The target is a bacterial FMN-binding protein of the flavin reductase domain family. Its binding site spans a short helix and neighboring β-strands and loops, and the binder is a nanobody.

Target sequence: MSKNHFDQVDQAEFRQALGHFASGVTVITTQHENQPHGTTVSAFSSLSLNPPLVLVSIDTNATIHDLLIASEVFAVNILAEHAETLSRHFARRIPDKFSGISYTLGKLNVPLLEDAVASLECRLVARYPGGDHSIFVGEVLATRTYPQHQPLLYFRSQYERLHSKTVNLTTDTLSTTRT

Starting nanobody: QVQLQESGGGLVQAGGSLRLSCAASGSIDNVVSMGWYRQAPGKEREFVAGILSSGYTNYADSVKGRFTISRDNAKNTVYLQMNSLKPEDTAVYYCAVKQVRVINGVQITRESRRYWGQGTQVTVSS

Co-folded model of the target and the binder:
């Protein structure tokens, strides 16, 4: 008889290990029947170049989960470094997350947040089960970038920022100051 | 295929109430949203109220506070309770459902379908 099994990894240890994968922070947005919704997600990845695909992982208990199933459109708003408060706001489980929030509507009629380094407008291609989450695969139909912004980062359960390259360890490209 | 049967329309005086019903039948697996749209003469069809299978509801601004949508999952039936009716609510009301295709737990969006009922007339006299 084989007893080759493992206990499930402790949830806190799992989250701690995952926190060592430094990432950007996204807010996933959609609009269903003229009502906007959004949630903060770090579980985002590119998937394919041709066709241009991305994926996001959404908790099945999140309000936006069933809205995404119905709307079949969403945006990935990759947050800028000054948007920490916005990230925390969209992470809450509250009704009407868009009250007092500035946004525009993109080409797919989905909310776009301007406190971003980029936004990707997606049509849902497929939804796969993934334990207590669903994997939403989107085809990217429109993009917007904000080259003047720096990204909001997440590492070890803390918000972080890119470190400045002012130290000049190899070449002096930062000694040229802008006026 | 999904078949939709609306009922409950009619003639009512301003300030009155009506309750619309829409029963869904046929191949109704994975109906993820149900709702009501309306079309007045010479106008485009507009959203009135919707409900997701999760119970989440949404309303057009023009009916918020006066109309209530609800669902009986056992009967696969959605209801629209319309109170404080106004002459501008006069329209043909259409039930609509959105069905997604799920194969081995995977939703395939290319095969999503929207189905419409035949419509029921609501007339509000002043």

Both chains are numbered sequentially, with no antibody numbering scheme. All structures and outcomes here are computer predictions, with binding judged by a model's score for the interface.

At the start, the nanobody's CDR1 and CDR2 cover the target's helical stretch from T63 to A70. CDR3 runs along the target strand from L124 to Y128 and also reaches target E72. Every edit is to the nanobody, and each variant is compared with the working design, the best one so far.

S33V/V100S is disfavored by the calculation. In CDR1, valine rests against target A70, which serine only grazed. In CDR3, V100 lightly touched target I69 and E72, and serine keeps just the touch on I69. Losing nonpolar surface there may outweigh the new contact, but the two effects cannot be separated.

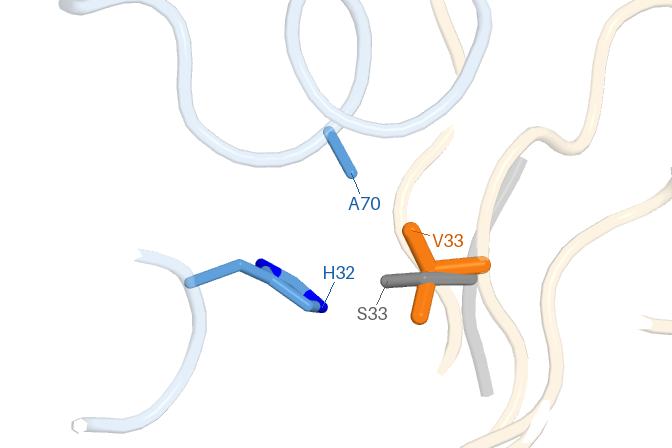
S33V beside target H32 and A70, with the old side chain gray, the new one orange and target residues blue. Here and below, any dashes link polar atoms that lie close in one sampled model; the description keeps to bonds found in a majority of the models.

G50K/S112Y is a far poorer predicted binder, and the model cannot place it reliably. G50 in CDR2 sat at the edge of target E33, while S112 in CDR3 hydrogen-bonded to target E72. Both replacements are much larger, so crowding at either position is plausible.

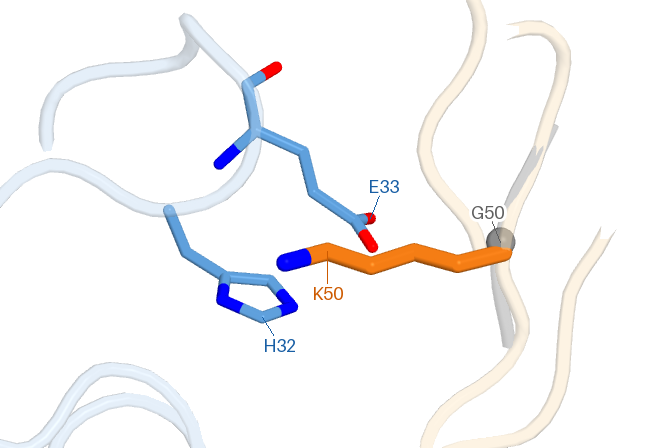
G50K, laid onto the earlier design's pose, near target H32 and E33.

With S33D/V100I/Q107R, predicted binding is sharply reduced and the docking becomes uncertain. Q107 in CDR3 hydrogen-bonded to target E72, R127 and the backbone of I69. Arginine would put a positive charge beside target R127, and aspartate at 33 a negative one beside nonpolar target A70. Either could hurt, as could the extra bulk at 100.

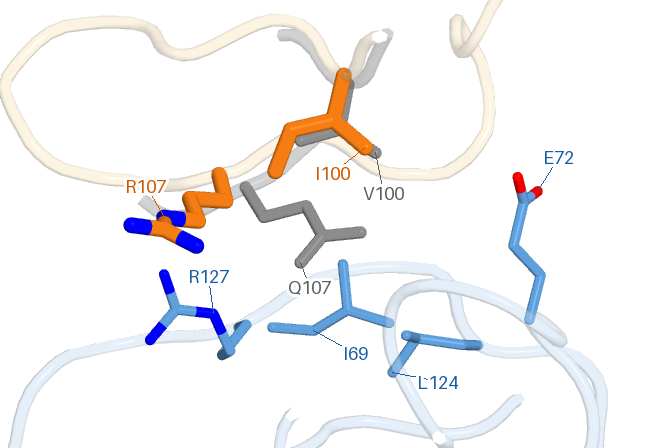
Q107R and V100I among target I69, E72, L124 and R127.

Y56K leaves predicted binding essentially unchanged. This CDR2 tyrosine hydrogen-bonded to target H37 and lay against H37, T63 and L67, whereas lysine keeps only T63. The contacts do not explain why the loss costs so little. Tyrosine stays.

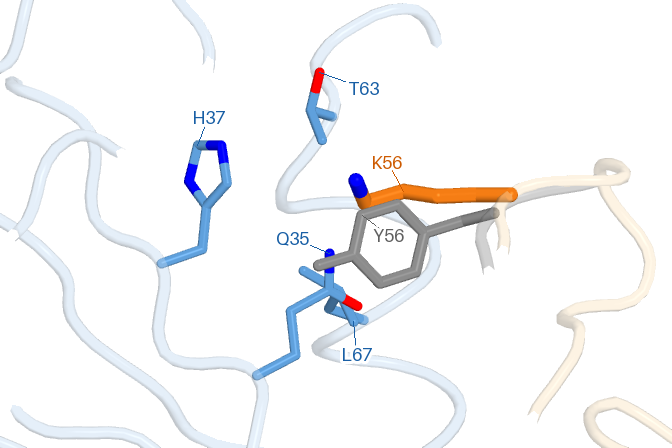
Y56K with target Q35, H37, T63 and L67.

V32I/S53R/Q107D is superior by the score and becomes the working design. Isoleucine in CDR1 retains valine's contacts with target I69 and A70 and extends to D66. In CDR2, S53 had no stable partner, but arginine forms a salt bridge with target D66. D107 gives up glutamine's hydrogen bonds to target I69 and E72, keeps the backbone pairing with R127 and adds a salt bridge to it. Nearby, the backbone of binder G105 gains a hydrogen bond to target R127, while binder T109 loses some packing against E72 and V125. Matching charges is a likely source of the gain, though no edit can be credited alone.

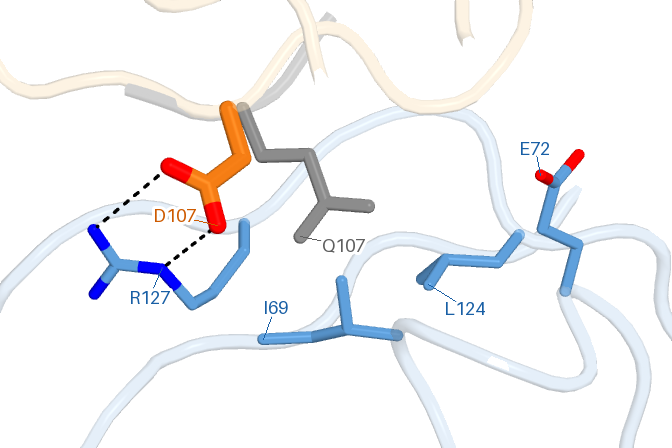
Q107D with target I69, E72, L124 and R127.

The calculation is about neutral on G105K. This CDR3 position bonds to target R127 through its backbone, which lysine does as readily as glycine. A salt bridge appears between binder R110 and target E139 without an overall benefit, and the edit is not kept.

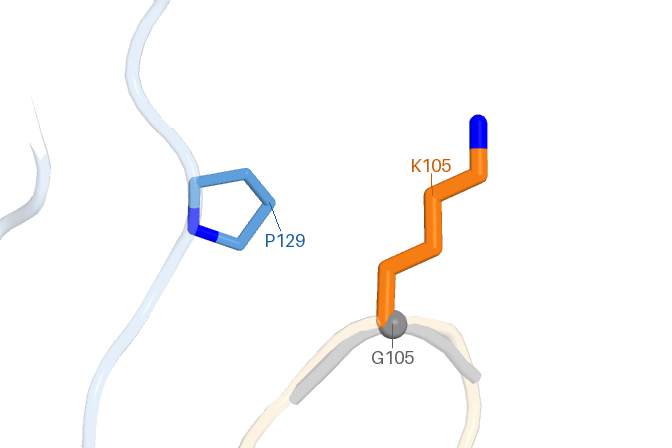
G105K near target P129.

I32L is strongly disfavored by the calculation. Leucine meets the same target residues as isoleucine: D66, I69 and A70. However, binder R53 now lies near the like-charged target R127. Moving the side chain's branch point may disturb the local fit, although the contacts account only partly for so large a drop.

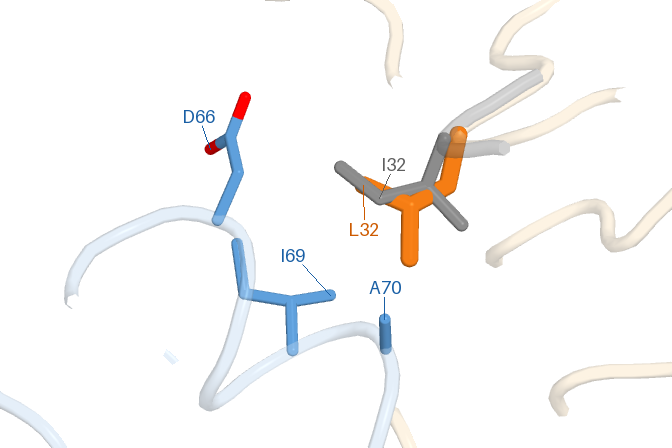
I32L against target D66, I69 and A70.

Predicted binding falls steeply with V100A. Valine only brushed target I69, and alanine has no lasting target contact. Binder I32 also loses target D66, and binder T109 loses its hydrogen bond to the backbone of target L124 while regaining contact with E72. These wider shifts suggest that valine helps hold the loops in shape.

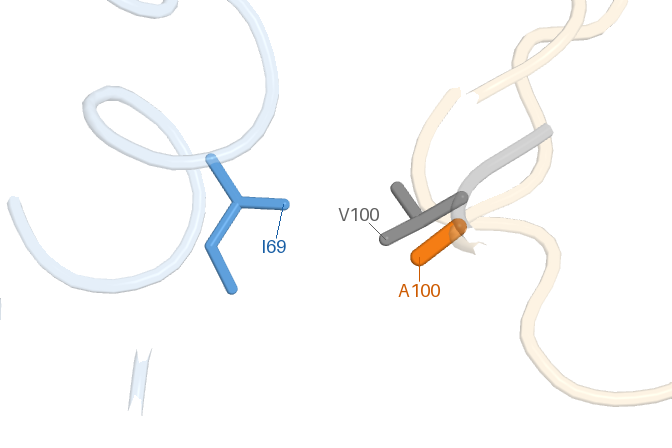
V100A near target I69.

R110T is a better predicted binder and is carried forward. The CDR3 arginine made only glancing contact with target L124 and V125, while threonine settles against V125. A short, β-branched side chain suits an extended backbone and probably fits this strand more neatly than a long, flexible one.

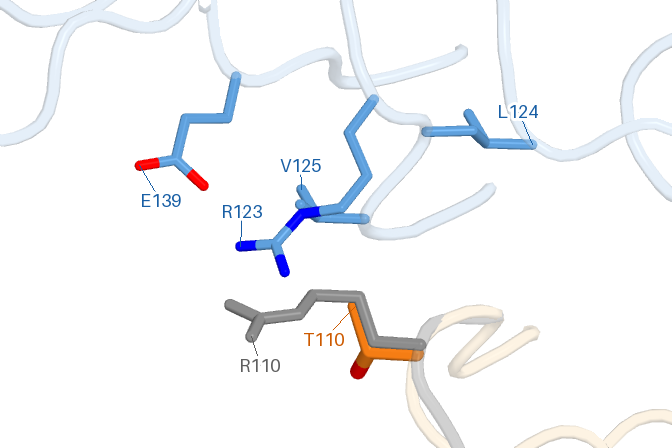
R110T with target R123, L124, V125 and E139.

G105E/T109I improves predicted binding, and both edits join the working design. E105 preserves the backbone hydrogen bond to target R127. At 109 in CDR3, threonine hydrogen-bonded to the backbone of target L124 and V125. Isoleucine has no hydroxyl, but it keeps the main-chain pairing with V125 and fits against target E72, L124, V125 and A126. Binder S112 loses its bond to target E72. The broader packing plausibly outweighs the lost polar contacts, though glutamate may contribute too.

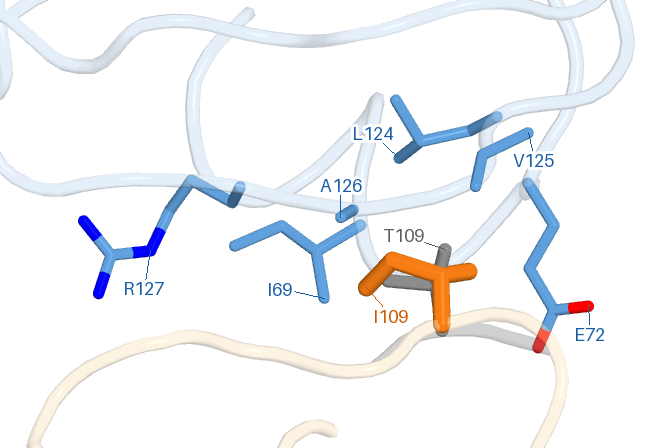
T109I among target I69, E72 and L124 through R127.

I32N/E105W is far inferior by the score, and no dependable binding arrangement emerges. Asparagine puts a polar amide where isoleucine lay against target D66 and I69. Tryptophan adds a large ring at a position that bonded to target R127 through its backbone. Lost hydrophobic packing, added bulk or both may be responsible.

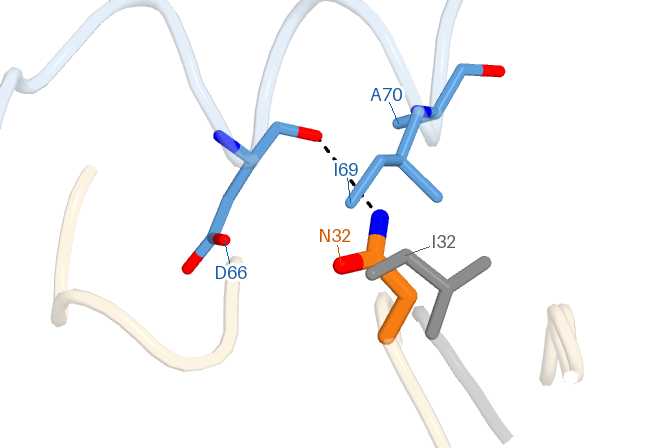
I32N beside target D66, I69 and A70.

The calculation disfavors R53K. Lysine keeps the positive charge but hardly reaches target D66, so the salt bridge disappears. Binder S112 recovers its bond to target E72, which is not enough to compensate. Arginine's longer reach and broad guanidinium group appear to matter.

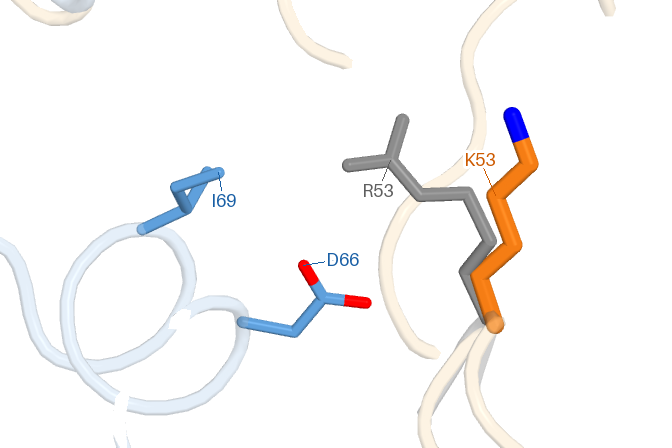
R53K with target D66 and I69.

For R53S/I109F, predicted binding is greatly reduced. Serine abandons the salt bridge to target D66, although neighboring binder S54 picks up a hydrogen bond to that residue. Phenylalanine keeps isoleucine's contacts and adds target I69. Meanwhile, binder I32 loses target D66, and framework Y37 no longer rests on target E33. The missing charge pair and the larger ring could each contribute.

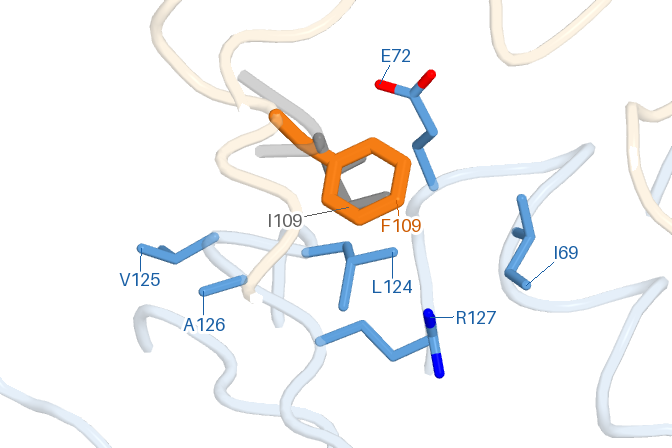
I109F with target I69, E72 and L124 through R127.

V106L makes a much poorer predicted binder, one the model cannot dock with any certainty. This CDR3 valine lay against target Y128. Leucine is also hydrophobic, but it is longer and lacks the β-branch, so it may fit badly there or unsettle the segment that pairs with the target strand.

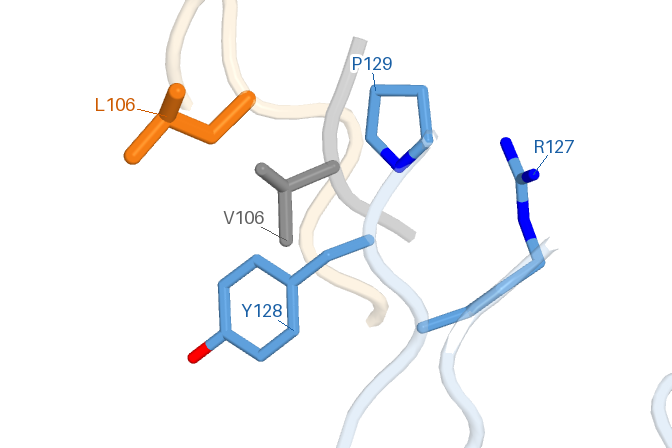
V106L near target R127, Y128 and P129.

I109F alone is heavily disfavored by the calculation. The ring keeps isoleucine's partners and extends to target I69 and R127. Yet binder I32 again loses target D66, and binder Y37 loses both its hydrogen bond and its packing with target E33. Phenylalanine is thus enough to cause a large predicted drop with R53 intact, perhaps because its bulk pushes the rest of the nanobody out of position.

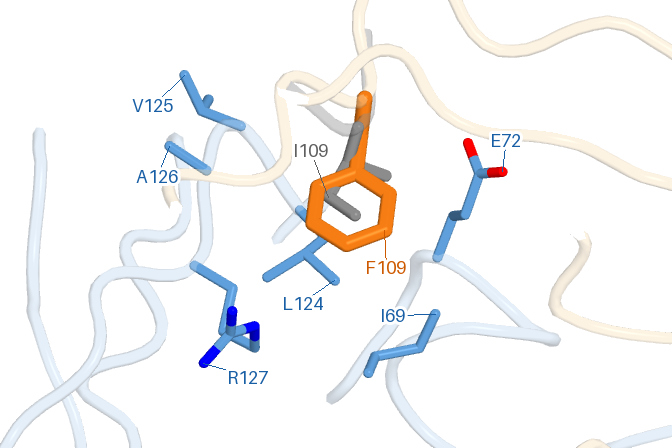
I109F among target I69, E72, L124, V125, A126 and R127.

The best design overall carries V32I/S53R/G105E/Q107D/T109I/R110T. It is a far better predicted binder than the starting nanobody, and the model is confident in its interface.

Final nanobody: QVQLQESGGGLVQAGGSLRLSCAASGSIDNVISMGWYRQAPGKEREFVAGILRSGYTNYADSVKGRFTISRDNAKNTVYLQMNSLKPEDTAVYYCAVKQVRVINEVDIITESRRYWGQGTQVTVSS

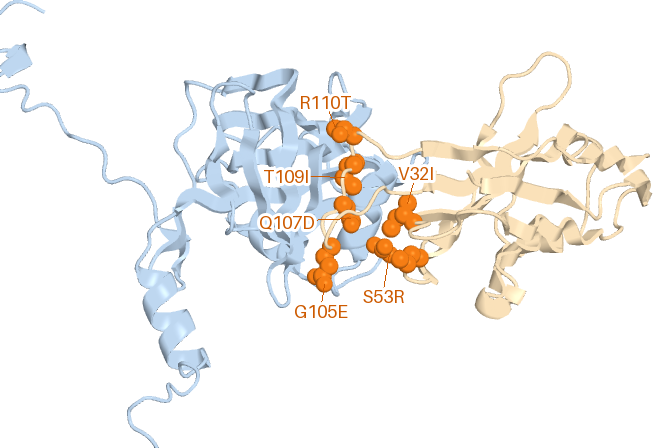
The final complex, with the target pale blue, the nanobody pale orange and side chains that differ from the start as orange spheres.

For this target, the predictions favor a CDR3 that pairs its backbone with target V125 and R127 and carries compact, β-branched side chains: V106 against target Y128, I109 across target E72 and L124 to A126, and T110 against target V125. Over the target helix, they favor isoleucine at binder position 32 and a supporting valine at 100.

Charge pairs surround this packing. Binder R53 meets target D66, binder D107 meets target R127, and binder K98 meets target E72, though K98 is untested and D107 is never tested alone. Binder Y37, F47 and L52 also make contact but are not varied. Positions 56 and 105 seem more forgiving, since each accepts lysine with little predicted change.

The predictions argue against leucine at 32 or 106, alanine at 100, lysine at 53 and phenylalanine at 109. Bulky residues at 50 or 112 and arginine at 107 are also suspect, though they appear only in combinations. Side-chain shape seems to count for more here than simply touching more of the target.